The surface this antibody Fv covers is a patch of strands, loops and helix, rich in acidic side chains, on a DUF2442 domain-containing protein from Bacteroidota.

Target sequence: MSRLTASNVWFSENRIFMELSDGRIIGCPTQWFPRLDKAPIEQKNKWELIAGGTGVHWEDLDEDLSVEGMLTFRK

Starting Fv: VH: EVQLQQSGPELVKPGASVKVSCKASGYTSTSGFMYWVKQNHGESLEWIAYILFGNGSTFYNQKFQGKATVTLDKSSSTAFMHLNSLTSEDSAVYYCARFRKSGNFWGQGTLVTVSA VL: QAVVTQESALTTSPGETVTLTCRSSTGAITEENRVNWVQEKPDHLFSGLIGVRNIRVPGVPARFSGSLTGDKAVLTITGAQTEDEAIYFCALRHNGILVFGGGTKLTVL

Folding the sequences together gives this model.
């Protein structure tokens, strides 16, 4: 099974969105991720891909999300 | 500030497995990377894998794919690294380390000795 | 596949200023390489010195400073002390990948 990777990340209306390598776009409430939720948009937009695109990192926030985690996280 | 406490030294025979633990204390963030690092004979350092504290996702250095398995117990803030099918080439000191905006923080190391 | 190169050994005297360098085979070291500096003392005791943006780790003496100069990262010890005798590693971190230099053994005589 090939790994799903993120190609893009953005924020809209209290949600974080990721575009995935299989064409899906997934969105989660930002309040699930307090460091992102409380951060200014400029810092949230400074993300980078990690782990070959299977994760997303925010250096200035010490925050990381994985594609798999976004797909399986349940609140 | 951040403290990483590793499990004690291991002396094992070839073909055996070991599991090294690394407990984070001092109230660390639930996000960020935990790296596992091997100190080869003498001095050189290689990253083995890292694990994302937030959700336990892992990523491996290709060289260690199949050799190492890294897991996280979030409730105890403890990461684990399992090394299988040990040979003398796996004898080394193994570290957990966190790299954060505030700096880098290291466990005390776990000596693994593979001896017939 | 970056190779990170450091001086293998340097000797200095107490009170002297010494610089340790770190170079990458893939090009100039920039802020995106997230350079970190680490000190190893006997026996295998690793302590972080300098983090991203050359920020000193809390508790590290002010004589330790980091910088990006030309193509390379530099660790400067201003007024070296005998207790600074150690091995110093630079580590580059980019997109999660962590690459260490070979380490510089600093002797203070």
């Amino acid at each position: 099974m090939s790994r799903l990777t993120a190609s893009n990340v953005w924020f809209s209306e209290n949600r974080i969105f990721m575009e995935l390598s299989d064409g899906r776009i997934i969105g989660c409430p930002t309040q699930w991720f307090p460091r992102l939720d409380k951060a200014p948009i400029e810092q949230k937009n400074k993300w980078e891909l990690i782990a070959g695109g299977t994760g997303v990192h925010w250096e200035d926030l010490d925050e990381d999300l994985s594609v798999e985690g976004m797909l399986t996280f349940r609140k | 500030e951040v403290q990483l406490q590793q499990s004690g030294p291991e002396l094992v025979k070839p073909g055996a497995s070991v599991k090294v633990s690394c407990k984070a204390s001092g109230y660390t963030s639930t996000s960020g990377f935990m790296y596992w690092v091997k100190q080869n004979h003498g001095e050189s350092l290689e990253w083995i894998a890292y694990i994302l504290f937030g959700n336990g996702s892992t990523f491996y250095n290709q060289k260690f794919q199949g050799k190492a398995t890294v897991t996280l117990d979030k409730s105890s803030s403890t990461a684990f690294m399992h090394l299988n099918s040990l040979t003398s080439e796996d004898s080394a000191v193994y570290y957990c380390a966190r790299f954060r905006k505030s700096g880098n923080f290291w466990g005390q190391g776990t000596l693994v000795t593979v001896s017939a | 596949q970056a190779v990170v190169t450091q001086e293998s050994a340097l000797t200095t005297s107490p009170g002297e200023t010494v610089t340790l360098t770190c170079r990458s085979s893939t090009g100039a070291i920039t802020e995106e390489n997230r350079v970190n500096w680490v000190q190893e003392k006997p026996d295998h005791l690793f302590s972080g010195l300098i983090g991203v943006r050359n920020i000193r780790v809390p508790g590290v003496p002010a004589r330790f400073s980091g910088s990006l100069t030309g193509d390379k990262a530099v660790l400067t010890i201003t007024g070296a002390q005998t207790e600074d005798e150690a091995i110093y590693f630079c580590a580059l971190r980019h997109n999660g990948i962590l690459v260490f230099g070979g380490g510089t053994k600093l002797t203070v005589l």

All structures and binding effects here are model predictions, and experiments might show something different. Binder residues are marked HC (heavy chain) or LC (light chain), and unmarked residues belong to the target. Numbering is sequential along each chain. Each trial modifies the template, the best design so far, and is compared with it.

Q: The starting design cannot be placed reliably on the target, so LC R34 in CDR-L1 has no assignable partners. What does LC R34K do?

A: It is predicted to stabilize the complex greatly and enters the template. LC K34 forms a salt bridge with E48 and rests against E59. Both side chains are positive, so the smaller lysine probably fits this acidic spot better.

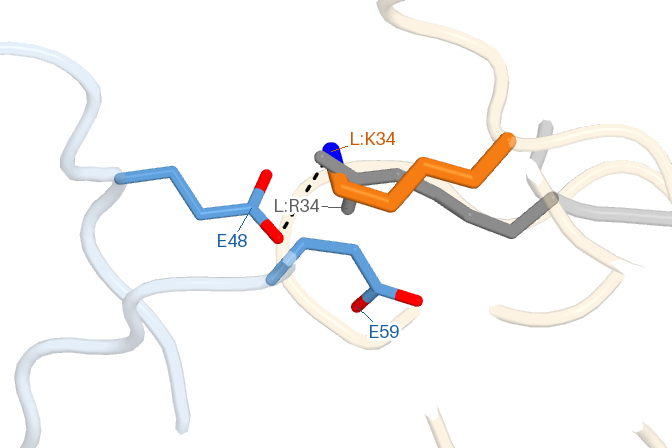
LC R34K beside target E48 and E59, with the old side chain gray, the new one orange and target residues blue. Each close-up shows one of several predicted models, with close polar atoms joined by dashes; the text goes by what most predictions agree on, which may be fewer bonds.

Q: In CDR-H2, HC L52 lies against I50, while HC G54 has no lasting contact. How does HC L52F + G54N fare?

A: The pair is predicted to be helpful, and both substitutions are kept. HC F52 spreads over I50, A51, G55, D64 and S66, and HC N54 hydrogen-bonds to the D64 backbone. HC N55 gains bonds to R3, while HC S31 loses its bonds to R35 and D62. Broader coverage may explain the gain, but neither substitution can be credited alone.

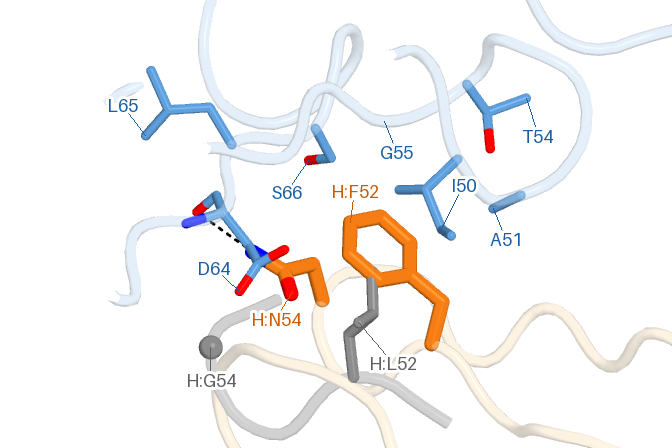
HC L52F + G54N with target I50, A51, G55, D64 and S66.

Q: HC S57 in CDR-H2 only grazes R3, A51 and T54. What follows from HC S57N?

A: Strong destabilization is predicted, so serine stays. HC N57 hydrogen-bonds to T54, but HC N55 loses its hold on R3. The larger side chain may disturb its neighbors in the loop.

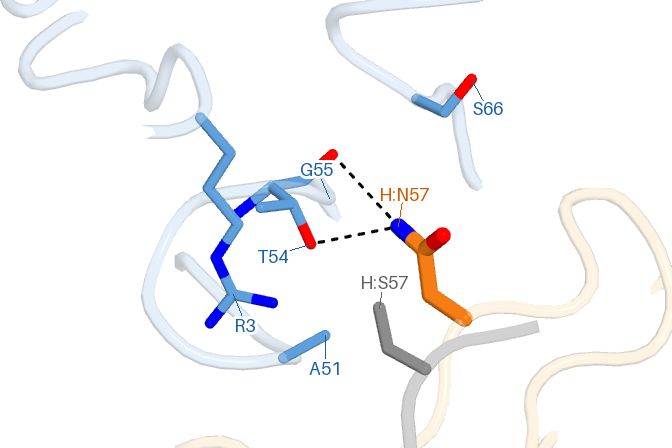
HC S57N with target R3, A51 and T54.

Q: LC V52 in CDR-L2 rests on E59. What is the effect of LC V52R?

A: It is predicted to be very harmful and is dropped. LC R52 still meets E59 and adds a salt bridge with D60, while HC N55 shifts its packing from R3 to S66. These contacts do not explain the penalty.

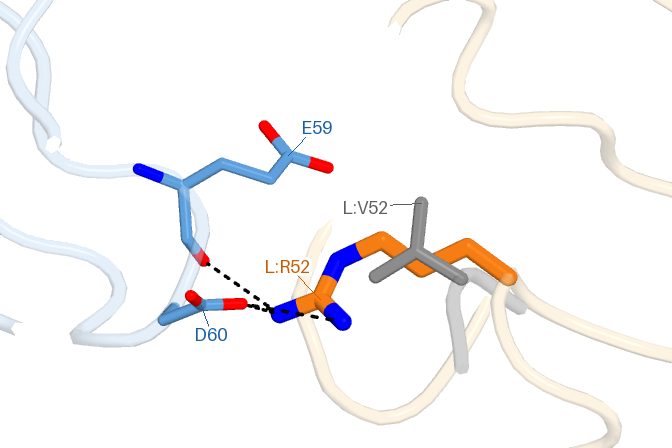
LC V52R with target E59 and D60.

Q: HC Y50 in CDR-H2 touches I50 and hydrogen-bonds to the A51 backbone. What happens with HC Y50I?

A: The complex is predicted to be destabilized, and the template keeps tyrosine. HC I50 touches A51 but cannot form the bond. The binder shifts, and HC N54 lets go of the D64 backbone. The tyrosine hydroxyl may help fix the pose.

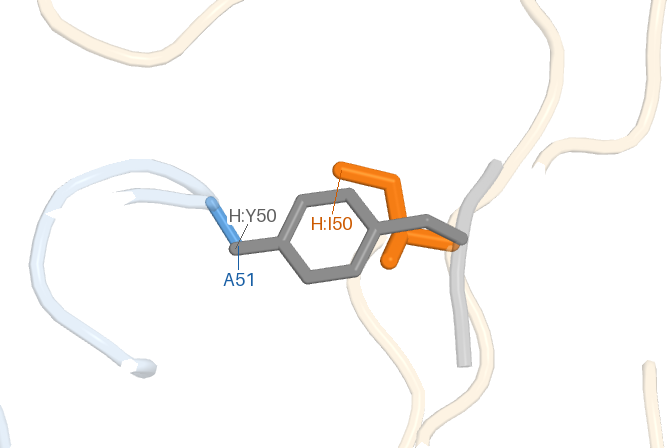
HC Y50I near target A51, with the old binder overlaid on the new pose.

Q: HC S102 in CDR-H3 has no persistent partner. Does HC S102D matter?

A: It is predicted to do great harm and is not retained. HC D102 finds no partner either, yet HC Y50 leaves I50 and HC N55 loses its bonds to R3. Added negative charge may be unwelcome near this acidic surface, or may alter the loop.

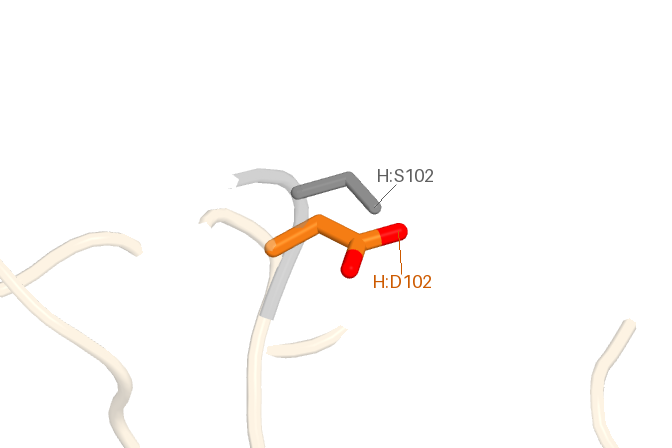
HC S102D, with no target residue close enough to draw.

Q: HC G32 in CDR-H1 just brushes D64. How does HC G32Y turn out?

A: The prediction is severe destabilization, so glycine remains. The binder can no longer be placed reliably. The loop may lack room for a ring, or may need glycine's backbone flexibility.

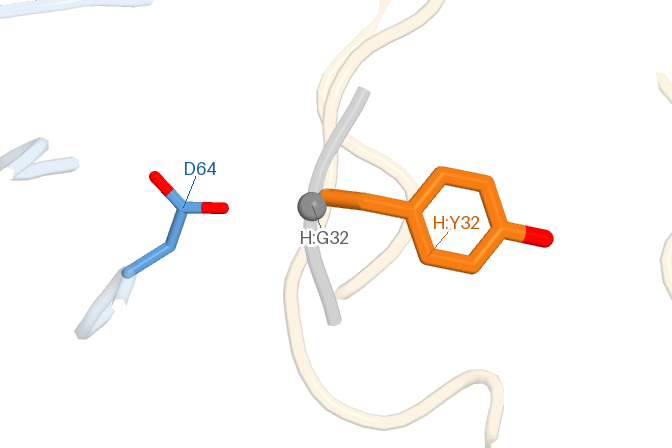
HC G32Y with target D64.

Q: LC R53 in CDR-L2 forms a salt bridge with D60 near the like-charged K46, and LC G96 in CDR-L3 skims I50. What does LC R53A + G96L bring?

A: Together they are predicted to be harmful, and neither is kept. LC L96 settles against I50, but LC A53 has no stable contact, and HC K101 loses its backbone bond to D62. The missing salt bridge is a plausible cause, though the leucine could also contribute.

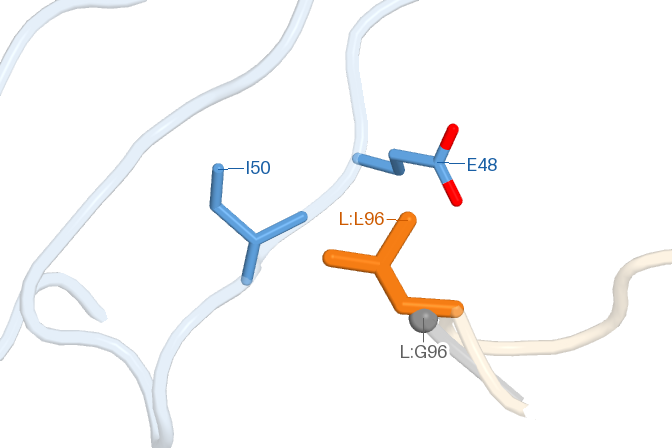
LC G96L with target E48 and I50.

Q: HC N54 bonds to the D64 backbone, and HC R100 in CDR-H3 forms a salt bridge with D62 close to R35. What about HC N54L + R100H?

A: This pair is predicted to destabilize the complex sharply, leaving the template unchanged. HC L54 lies along D64, L65 and S66 without the backbone bond. HC H100, probably uncharged, offers D62 a hydrogen bond in place of the salt bridge. Either exchange could be costly.

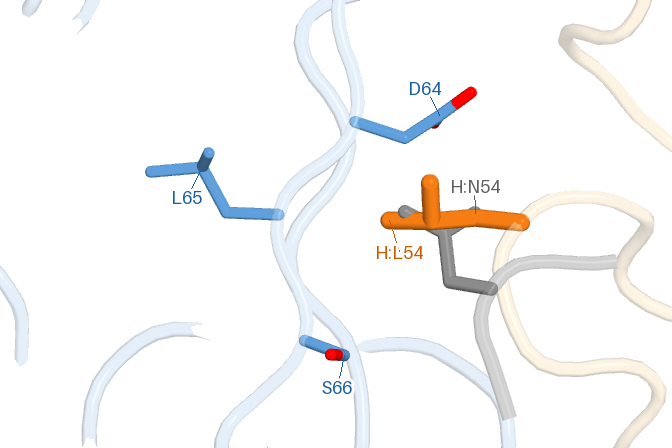
HC N54L with target D64, L65 and S66.

Q: Back at HC G32, with its faint contact to D64, what does HC G32R do?

A: It is predicted to be harmful and is set aside. HC R32 hardly reaches D64 despite their opposite charges. The pose shifts, and HC Y50 loses its bond to A51. As with tyrosine, a large side chain seems to fit poorly here.

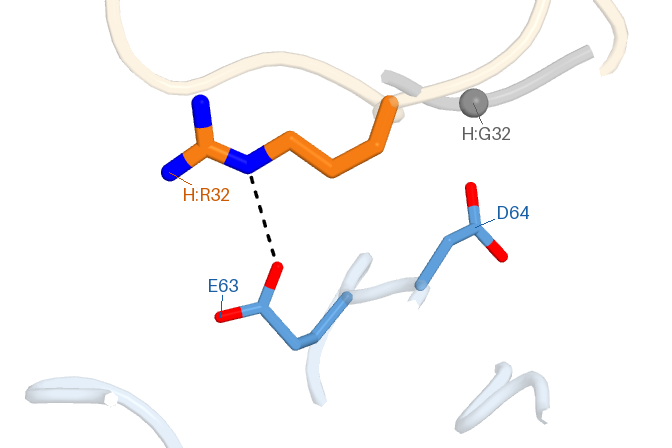
HC G32R with target E63 and D64.

Q: HC Y50 contacts I50 and bonds to the A51 backbone. What results from HC Y50F, which removes only the hydroxyl?

A: A large destabilization is predicted, and tyrosine stays. HC F50 touches A51 without bonding, and the binder moves. Both replacements at this position lose the bond and shift the pose, suggesting that the hydroxyl matters.

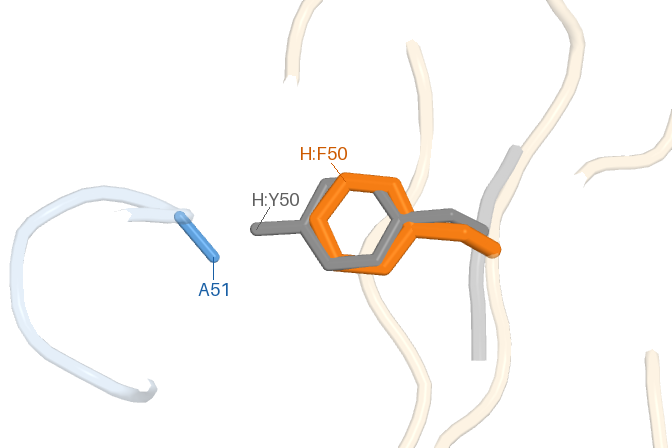
HC Y50F near target A51, with the old binder overlaid on the new pose.

Q: HC F33 in CDR-H1 sits against I50 and H57. How does HC F33L compare?

A: It is predicted to be very helpful and joins the template. HC L33 keeps I50 and trades H57 for D64. HC S31 regains its bonds to R35 and the D62 backbone, although HC N54 loses its bond to D64. The smaller hydrophobic side chain may let CDR-H1 seat better.

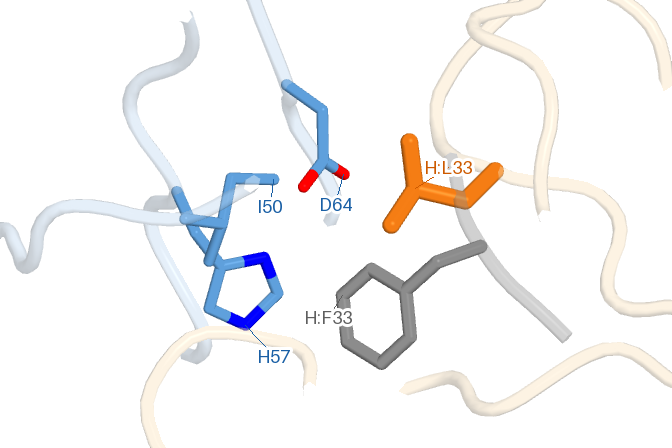
HC F33L with target I50, H57 and D64.

Q: HC S31 bonds to R35 and the D62 backbone, while HC F52 covers I50, A51, G55 and D64 through S66. What comes of HC S31T + F52L?

A: The combination is predicted to be highly harmful and is discarded. HC T31 touches E63 but loses serine's bonds, and HC L52 retains only S66. Lost bonding and reduced coverage may both contribute.

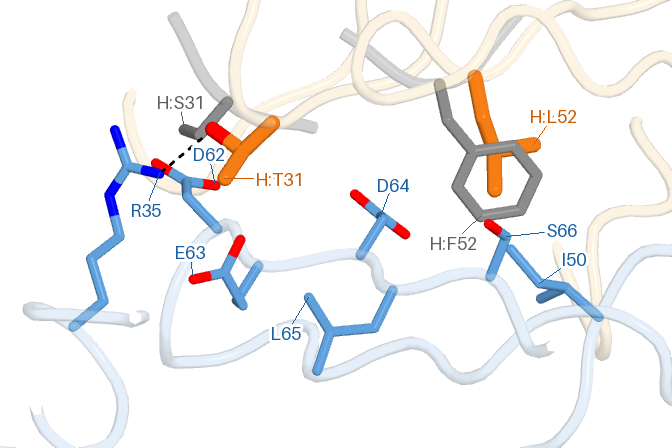
HC S31T + F52L with target R35, I50 and D62 through S66.

Q: HC F52 spans the patch from I50 to S66, and LC R53 pairs with D60. How does HC F52H + LC R53H fare?

A: Destabilization is predicted, so neither carries forward. HC H52 bonds to the D64 backbone and touches D64 through S66, but gives up I50, A51 and G55. LC H53 has no steady partner. New salt bridges from HC R98 to D62 and HC K101 to D60 apparently cannot compensate.

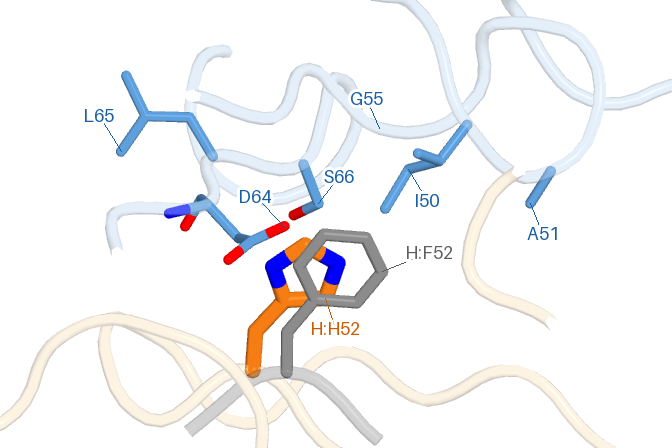
HC F52H with target I50, A51, G55 and D64 through S66.

Q: HC S31 bonds to R35 and the D62 backbone, and HC R100 lies against D62 in a salt bridge. What does HC S31K + R100K do?

A: It is predicted to be harmful, and the template stands. HC K31 forfeits serine's bonds and brings positive charge near R35. HC K100 keeps the salt bridge but not the close packing. Repulsion from R35 may contribute, though the substitutions are not tested separately.

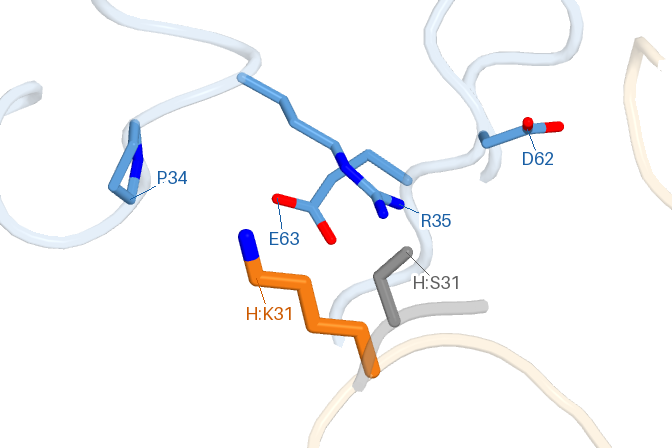
HC S31K with target R35, D62 and E63.

The best design overall carries LC R34K and HC L52F + G54N + F33L. It has a confidently modelled interface and is predicted to bind far better than the start.

Final Fv: VH: EVQLQQSGPELVKPGASVKVSCKASGYTSTSGLMYWVKQNHGESLEWIAYIFFNNGSTFYNQKFQGKATVTLDKSSSTAFMHLNSLTSEDSAVYYCARFRKSGNFWGQGTLVTVSA VL: QAVVTQESALTTSPGETVTLTCRSSTGAITEENKVNWVQEKPDHLFSGLIGVRNIRVPGVPARFSGSLTGDKAVLTITGAQTEDEAIYFCALRHNGILVFGGGTKLTVL

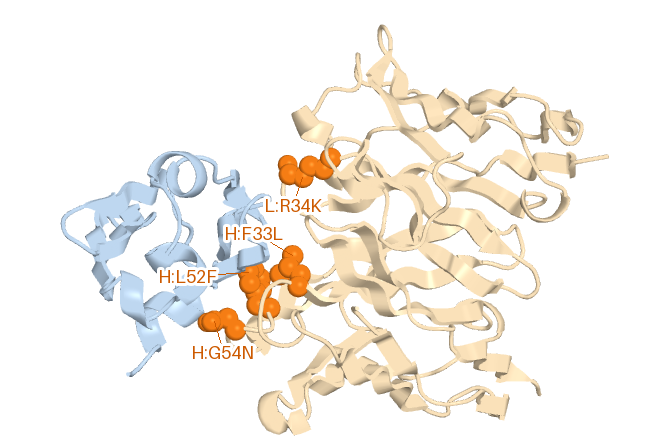
The final complex, with the target pale blue, the binder pale orange and side chains that differ from the start as orange spheres.

For this target, the predictions favor a hydrophobic center with well-placed charges beside it. Leucine at HC 33 and phenylalanine at HC 52 cover I50 and D64, while tyrosine at HC 50 bonds to the A51 backbone. Small polar side chains suit the edges: HC S31 meets R35 and D62, and HC N55 and S57 meet S66. The acidic residues pair with positive ones: E48 with LC K34, E59 with LC R93, D60 with LC R53 and D62 with HC R100. Support for HC S31, F52 and R100 and for LC R53 comes from paired substitutions, so it is less certain.

The predictions disfavor large side chains at HC 32, loss of the HC Y50 hydroxyl, asparagine at HC 57, aspartate at HC 102 and arginine at LC 52. A new salt bridge or hydrogen bond is not by itself enough to improve predicted binding.